Biochemist: The target is an unannotated protein from an Actinomycetes bacterium, possibly just one domain of it, and the binder is a nanobody.

Target: MVALDGSSGSDVLVGYAAFGPSTDPDSDPATAELLALVIDPDCTRQGHGSRLLAATVDHLRASGSRTLITWLPLADVLSRAFFIISGWGPDSAFRDRVISEETVLREVRLVTDIEIAP

Starting nanobody: EVQLVESGGGLVEAGGSLRLSCVASGLTISRYNMAWFRQVPGQEREFVSHIFSASGSTYYADSVKGRFTISRDNAKNAMYLQMNELKPDDTAVYYCAAMRGGLGPIDDPSSYDFWGQGTQVTVSS

Here is the predicted structure of the unmutated complex.
């Protein structure tokens, strides 16, 4: 899923989202994972992130996903706040990612239901 | 027909406690992102608290964090707001709300599809 900005009279790539099936041990077949949400640093704070996320959710819902997860660095306060306000809740799961021999990054999982309730 | 019915409001002295209830019919509360909002006449509805359907985790406006606790009882199809250490500034009509689906800002009233009628909370000094 890519975000384009056509305001200048031609489409300009301003971001992308990558997603796939969740491989977490506690997931089910209807759980998808948001692997990346990237916005061009020059285009941030223009609503592109929220629009790209909404489009990604619409696509995954149409494809039969009911739950969407993402893993975020615990220390990334701004990204976690963005997702929480957008309707994602932490579920107490965490993992430690080894980045280098001397650096371990703790991540937390955020979860949202994307099925439209009856 | 979906209905959300708040109860438990009333008059209480500053420093006191109240517990609000929101009982749902026509929807299963555990399947919905649920929230409490409050409104003072002449002002827009103010976000108070949210409980996420998927994780059961909770989120609070800064003004109430540490004093208010949102919870749910799926067997009773009910959501609650425990309000402790009440202040005159907490005086408002409190509404429960439910988000039918999709993602949207949890602190924006326009994200919510179903609303209760409200219950008055008045905190005297």
């Amino acid at each position: 899923m890519v975000a384009l900005d056509g305001s200048s009279g031609s489409d300009v790539l301003v971001g992308y989202a990558a997603f796939g099936p969740s491989t977490d041990p506690d997931s089910d077949p209807a759980t998808a994972e948001l692997l990346a949400l990237v916005i061009d640093p020059d285009c941030t704070r223009q609503g592109h992130g929220s629009r790209l996320l909404a489009a990604t959710v619409d696509h995954l819902r149409a494809s039969g996903s009911r739950t969407l997860i993402t893993w975020l660095p615990l220390a990334d306060v701004l990204s976690r706040a963005f997702f929480i306000i957008s309707g994602w809740g932490p579920d107490s799961a965490f993992r430690d990612r080894v980045i280098s021999e001397e650096t371990v990054l703790r991540e937390v999982r955020l979860v949202t239901d994307i099925e439209i309730a009856p | 027909e979906v209905q959300l019915v708040e109860s438990g409001g009333g008059l209480v002295e500053a420093g006191g406690s109240l517990r609000l209830s929101c009982v749902a019919s026509g929807l299963t509360i555990s399947r919905y992102n649920m929230a409490w909002f409050r409104q003072v006449p002449g002002q827009e509805r103010e976000f108070v608290s949210h409980i996420f359907s998927a994780s059961g985790s909770t989120y609070y406006a800064d003004s109430v964090k540490g004093r208010f606790t949102i919870s749910r009882d799926n067997a009773k199809n009910a959501m609650y707001l425990q309000m402790n250490e009440l202040k005159p500034d907490d005086t408002a009509v409190y509404y429960c709300a439910a988000m039918r689906g999709g993602l949207g800002p949890i602190d924006d009233p326009s994200s919510y599809d179903f609303w209760g009628q409200g219950t008055q909370v008045t905190v005297s000094s």

How do they sit together?

Structural biologist: Every structure and binding change here is a computational prediction rather than an observation. Numbering the nanobody sequentially, its CDR2 lies along the target's Gly87 to Asp91 loop and Val111 to Asp113 strand. In CDR3, Leu103 nestles among the target's Leu53, Val57, Trp88 and Thr112, while Ile106 meets target Ile85. Tyr32 of CDR1 reaches the target's C-terminal tail.

Biochemist: How does S55V+G102Y affect binding?

Structural biologist: Predicted binding suffers, so the starting design remains our reference. Binder Ser55, in CDR2, hydrogen-bonds to the backbone of target Pro90, which valine's side chain cannot do. Gly102, in CDR3, only brushes target Arg61, and tyrosine adds considerable bulk. The variant has no reliable placement, and either swap could be responsible.

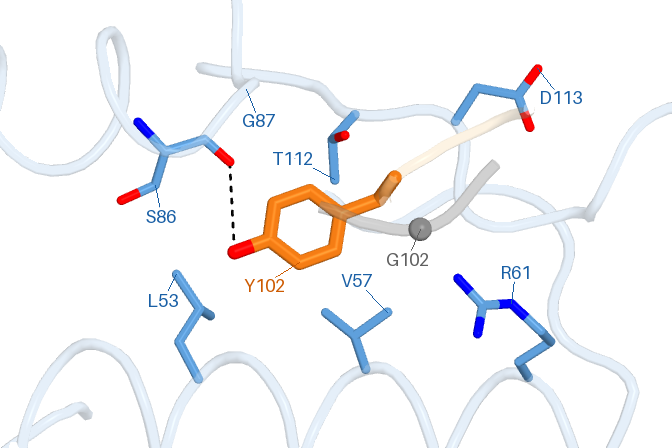
G102Y near target Arg61, Thr112 and Asp113, with the old side chain gray, the new one orange and target residues blue. Here and below, any dashes link polar atoms that lie close in one sampled model; a bond that most other predictions lack is treated as absent in the text.

Biochemist: Could A54G+P105S boost affinity?

Structural biologist: No, predicted binding stays about level, and neither swap is kept. Binder Ala54 rests against target Val111 and Thr112 and makes a backbone hydrogen bond to Asp113, whereas glycine holds no lasting contact. Binder position 105 just grazes target Ile85 either way. The binder's Ile106 picks up target Ile84, which may offset the loss.

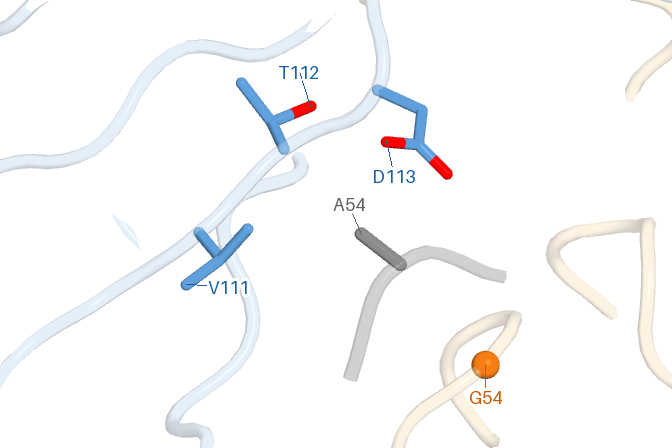
A54G beside target Val111, Thr112 and Asp113.

Biochemist: Is Y32W an upgrade?

Structural biologist: Yes, a large predicted upgrade, and it becomes the reference. Binder Tyr32 lies against target Ala117 and hydrogen-bonds to the backbone of Pro118, yet tryptophan touches both only lightly. A broader ring might suit that nonpolar tail, but the contacts don't explain the gain.

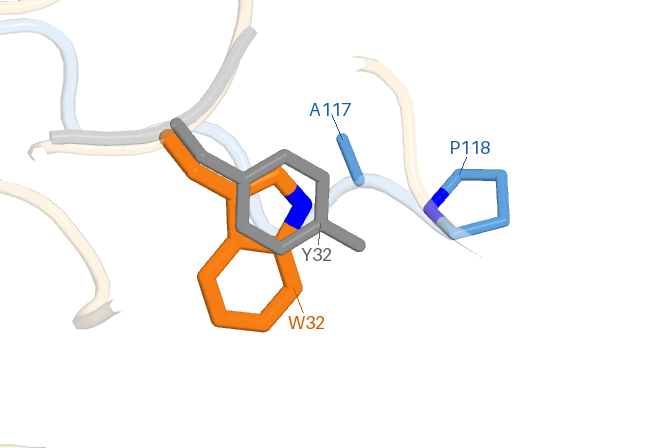
Y32W beside target Ala117 and Pro118.

Biochemist: Would you keep G101Y or drop it?

Structural biologist: Drop it, as modelled binding suffers. Gly101 in CDR3 skims target Arg61, Thr112 and Asp113. Tyrosine hydrogen-bonds to Arg61 and leans on it and Ile116, while binder Leu103 gains target Val57. However, binder Gly102 loses its backbone hydrogen bond to Thr112, so the loop may have to adjust to fit the ring.

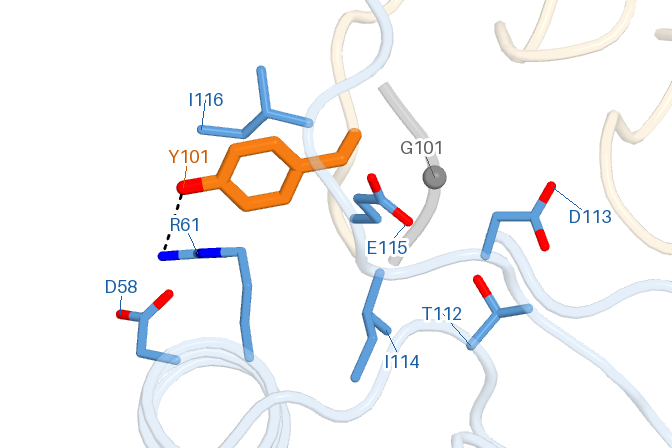
G101Y among target Arg61, Asp113 and Ile116.

Biochemist: What does G102Y do by itself?

Structural biologist: It weakens predicted binding. The binder glycine's backbone bond to target Thr112 gives way to hydrogen bonds with Arg61, Ser86 and Asp113, and the ring settles against target Leu53, Val57, Ser86 and Gly87. That looks richer, but binder Leu103 already uses this area, and glycine may allow a backbone shape that tyrosine strains.

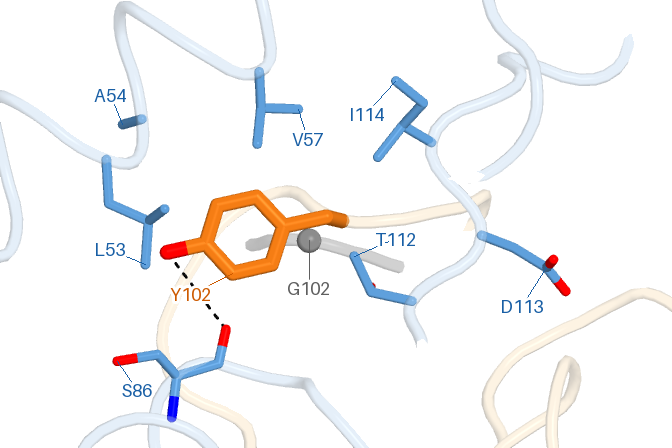
G102Y among target Leu53, Val57, Ser86 and Thr112.

Biochemist: Might G104W strengthen binding?

Structural biologist: No, it is expected to reduce it. Like the glycine it replaces in CDR3, tryptophan only skirts target Ile85, Ser86 and Gly87. Binder Gly102 trades its bond to target Thr112 for one to Asp113, and Leu103 gains target Leu53 and Val57. The bulk seems to rearrange the loop while adding little contact of its own.

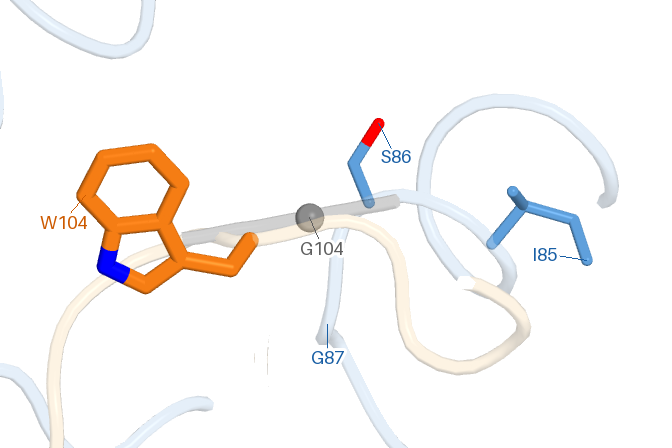
G104W beside target Ile85, Ser86 and Gly87.

Biochemist: Does I106L improve on the reference?

Structural biologist: No, it's a steep predicted downgrade. Binder Ile106 presses against target Ile85, and their backbones hydrogen-bond. With leucine, no dependable arrangement emerges. Both are equally large and nonpolar, so isoleucine's branching near the backbone probably matters.

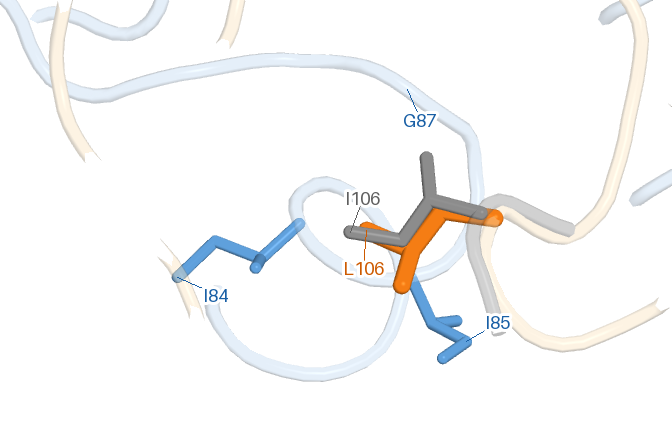
I106L near target Ile84, Ile85 and Gly87.

Biochemist: Is S53R one to keep?

Structural biologist: Drop it, because computed binding falls sharply. In the reference, Ser53 of CDR2 has only slight contact with target Asp113. Arginine could in principle pair with that acid, but the complex becomes too uncertain to read. There may be no room for so long a side chain.

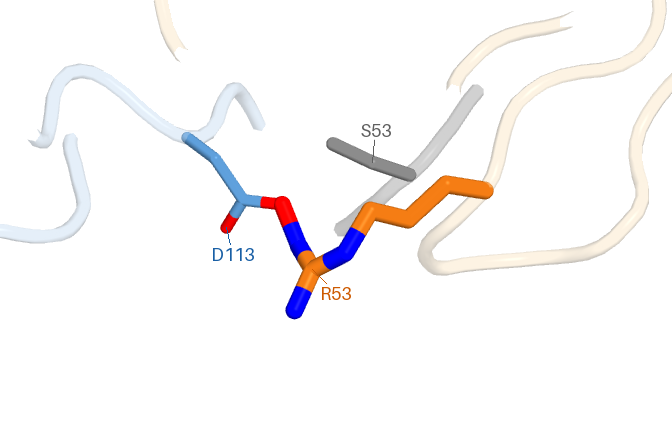
S53R near target Asp113.

Biochemist: How would you characterise A54N+G104T?

Structural biologist: As unfavourable for predicted binding. Binder Ala54 contacts target Val111, Thr112 and Asp113, while asparagine retains only Val111. Binder Thr104 stays as loosely engaged as glycine. The nanobody shifts, bringing its Arg100, Gly102 and Leu103 to target Ala117, Asp113 and Val57 respectively. Both swaps add bulk, and I can't separate their effects.

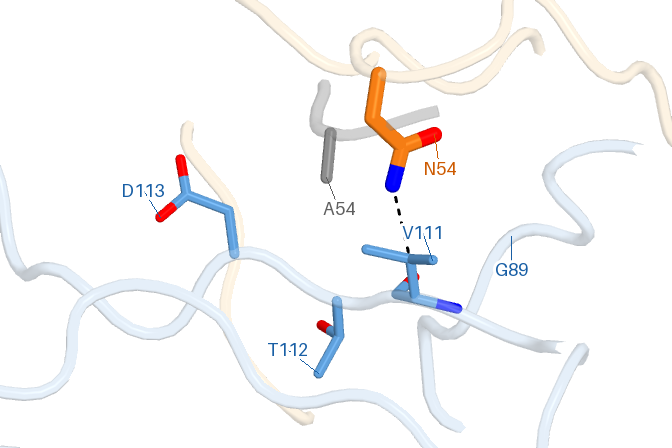
A54N beside target Val111, Thr112 and Asp113.

Biochemist: Could S57D raise affinity?

Structural biologist: No, it likely lowers it greatly. Binder Ser57, in CDR2, sits against target Pro90 and hydrogen-bonds to its backbone. With aspartate, the nanobody can't be placed with confidence. Serine presumably donates to the proline's carbonyl, which a charged aspartate cannot do, and nearby target Asp91 may repel it.

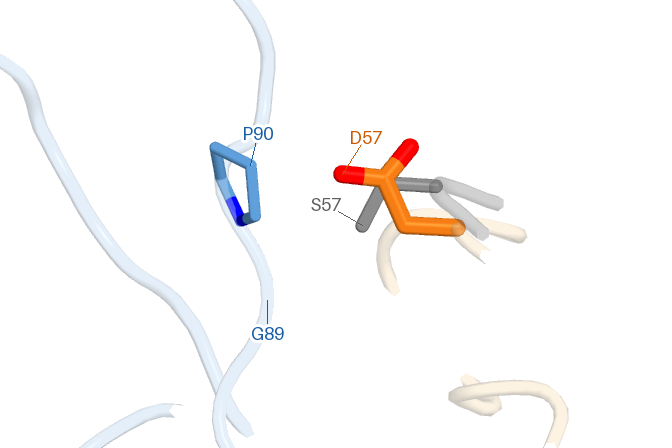
S57D beside target Gly89 and Pro90.

Biochemist: Is S55G a step up?

Structural biologist: No, a predicted step down. Binder Ser55 bonds to the backbone of target Pro90 and rests against Asp91. Glycine hardly reaches either, and binder Ala54 loses target Asp113. Glycine lacks the hydroxyl, as does the earlier valine, which suggests that this group helps seat CDR2.

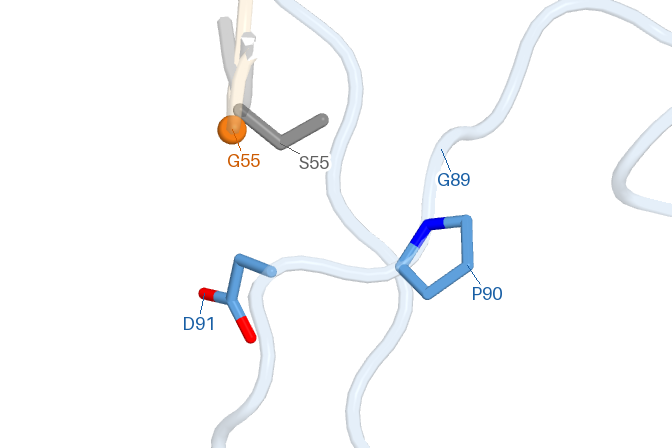
S55G beside target Pro90 and Asp91.

Biochemist: Keep or drop G101D?

Structural biologist: Drop it, since predicted binding suffers badly. Binder Gly101 lies near both Arg61 and Asp113 of the target, and the aspartate variant yields no trustworthy structure. Repulsion from Asp113 or Glu115, or lost glycine flexibility, could outweigh any attraction to Arg61.

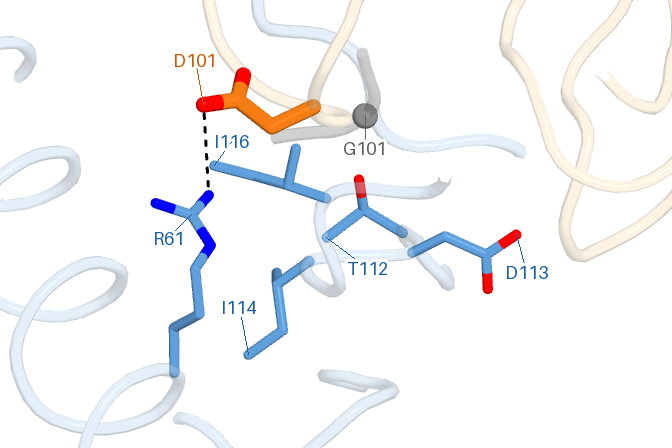
G101D near target Arg61, Thr112 and Asp113.

Biochemist: What is the effect of I106K+D107W?

Structural biologist: Strongly unfavourable in the prediction, with no settled placement. Lysine puts a charge where binder Ile106 meets the nonpolar target Ile85. Tryptophan enlarges binder Asp107, which only brushes that same residue. The leucine result makes me suspect position 106, but this pair can't establish that.

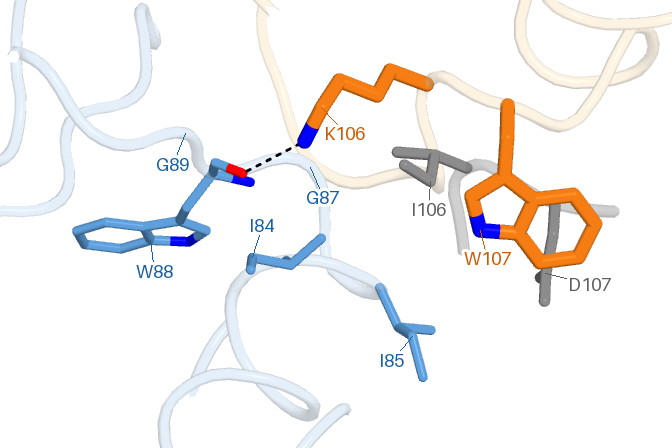
I106K+D107W near target Ile84, Ile85 and Gly87.

Biochemist: Could L27I+G101V tighten binding?

Structural biologist: No, it likely weakens it considerably, and the new contacts are too uncertain to describe. Leu27 in CDR1 is at the fringe, grazing target Pro118. Valine could stiffen CDR3 where Gly101 passes target Thr112 and Asp113, though either swap might be the cause.

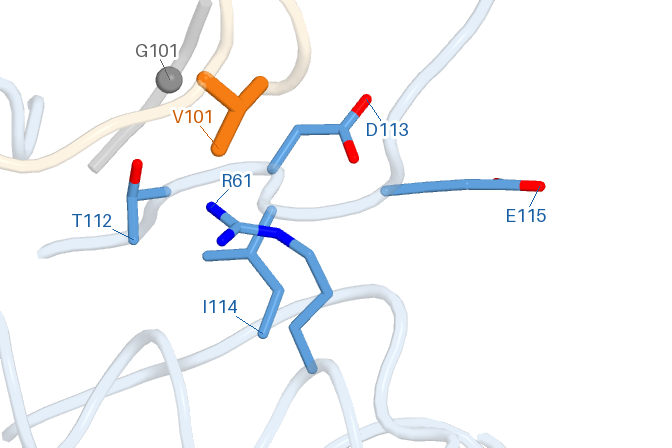
G101V, with the variant laid onto the earlier design's pose, near target Arg61, Thr112 and Asp113.

Biochemist: Is M99R+G101Y an upgrade?

Structural biologist: Yes, a predicted upgrade, and the new reference. Met99 in CDR3 has no stable target contact, and arginine merely brushes target Gly87. Binder Tyr101 now lies against target Val57 and Ile114, with its backbone bonded to that of Glu115. Binder Arg100 gains a salt bridge to target Asp113 and contact with Glu115, and binder Asn33 hydrogen-bonds to Asp113. In exchange, binder Ala54 loses target Thr112 and Asp113, and Gly102 loses its Thr112 bond.

G101Y alone lowers predicted binding on the same background, so Arg99 makes the difference, perhaps by reshaping the loop so the ring sits differently. Whether it would help without the tyrosine is unknown.

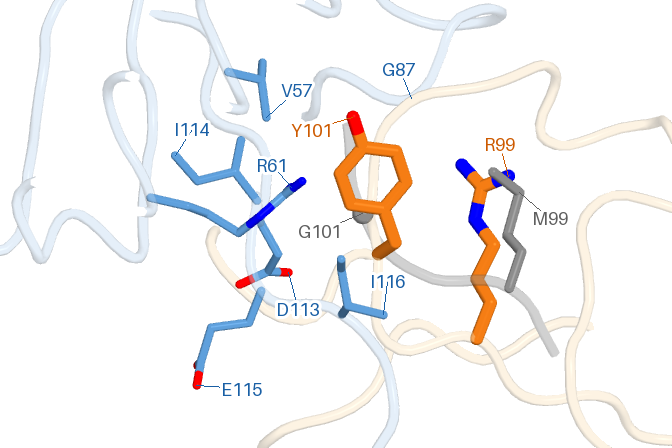
M99R+G101Y among target Val57, Gly87, Asp113, Ile114 and Glu115.

Biochemist: Would you keep F52R?

Structural biologist: No, modelled binding drops steeply. Phe52 in CDR2 covers target Ile84, Gly87, Trp88 and Gly89, and arginine leaves no convincing complex. A flat, nonpolar ring probably suits this glycine-rich surface much better than a flexible, charged chain.

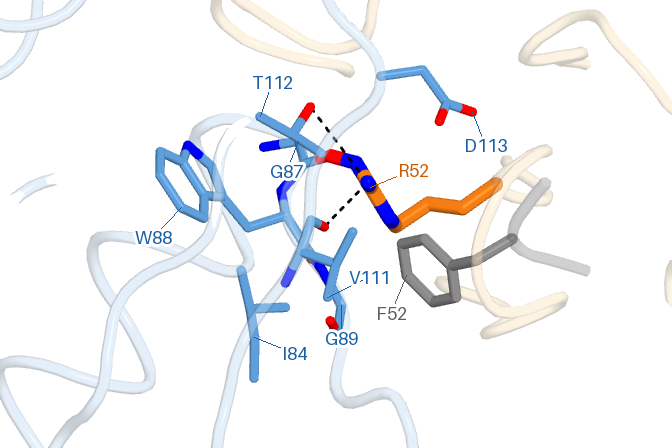
F52R near target Ile84, Gly87, Trp88 and Gly89.

Biochemist: Which design comes out best overall?

Structural biologist: The one carrying Y32W+M99R+G101Y. It is predicted to bind far better than the start, though confidence in its interface is moderate.

Final nanobody: EVQLVESGGGLVEAGGSLRLSCVASGLTISRWNMAWFRQVPGQEREFVSHIFSASGSTYYADSVKGRFTISRDNAKNAMYLQMNELKPDDTAVYYCAARRYGLGPIDDPSSYDFWGQGTQVTVSS

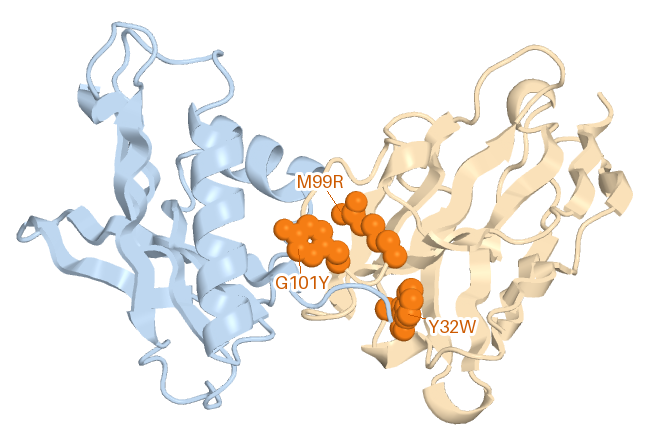
The final complex, with the target pale blue, the binder pale orange and side chains that differ from the start as orange spheres.

Biochemist: So what does this target want from a binder?

Structural biologist: The predictions favor nonpolar cover held in place by polar contacts. Binder Phe52 and Tyr59 cover the area around target Ile84, Leu103 sits against target Leu53, Trp88 and Thr112, and position 106 prefers isoleucine against target Ile85. Tryptophan at binder position 32 does better than tyrosine beside the target's tail, which it lies against in the final model.

Small hydroxyl side chains suit binder positions 55 and 57, by the backbone of target Pro90. The target's acidic Asp113 and Glu115 pair with binder Arg100, and Asp113 also bonds to binder Asn33. Tyrosine at 101 is favored only alongside Arg99.

The predictions argue against bulk at binder Ser53 and at Gly102 and Gly104, whose backbones bond to target Asp113 and Ser86 in the final design. They also disfavor arginine at 52 and aspartate at 57 or 101. Extra contacts alone are a poor guide here, since several variants gain them and still lose predicted affinity.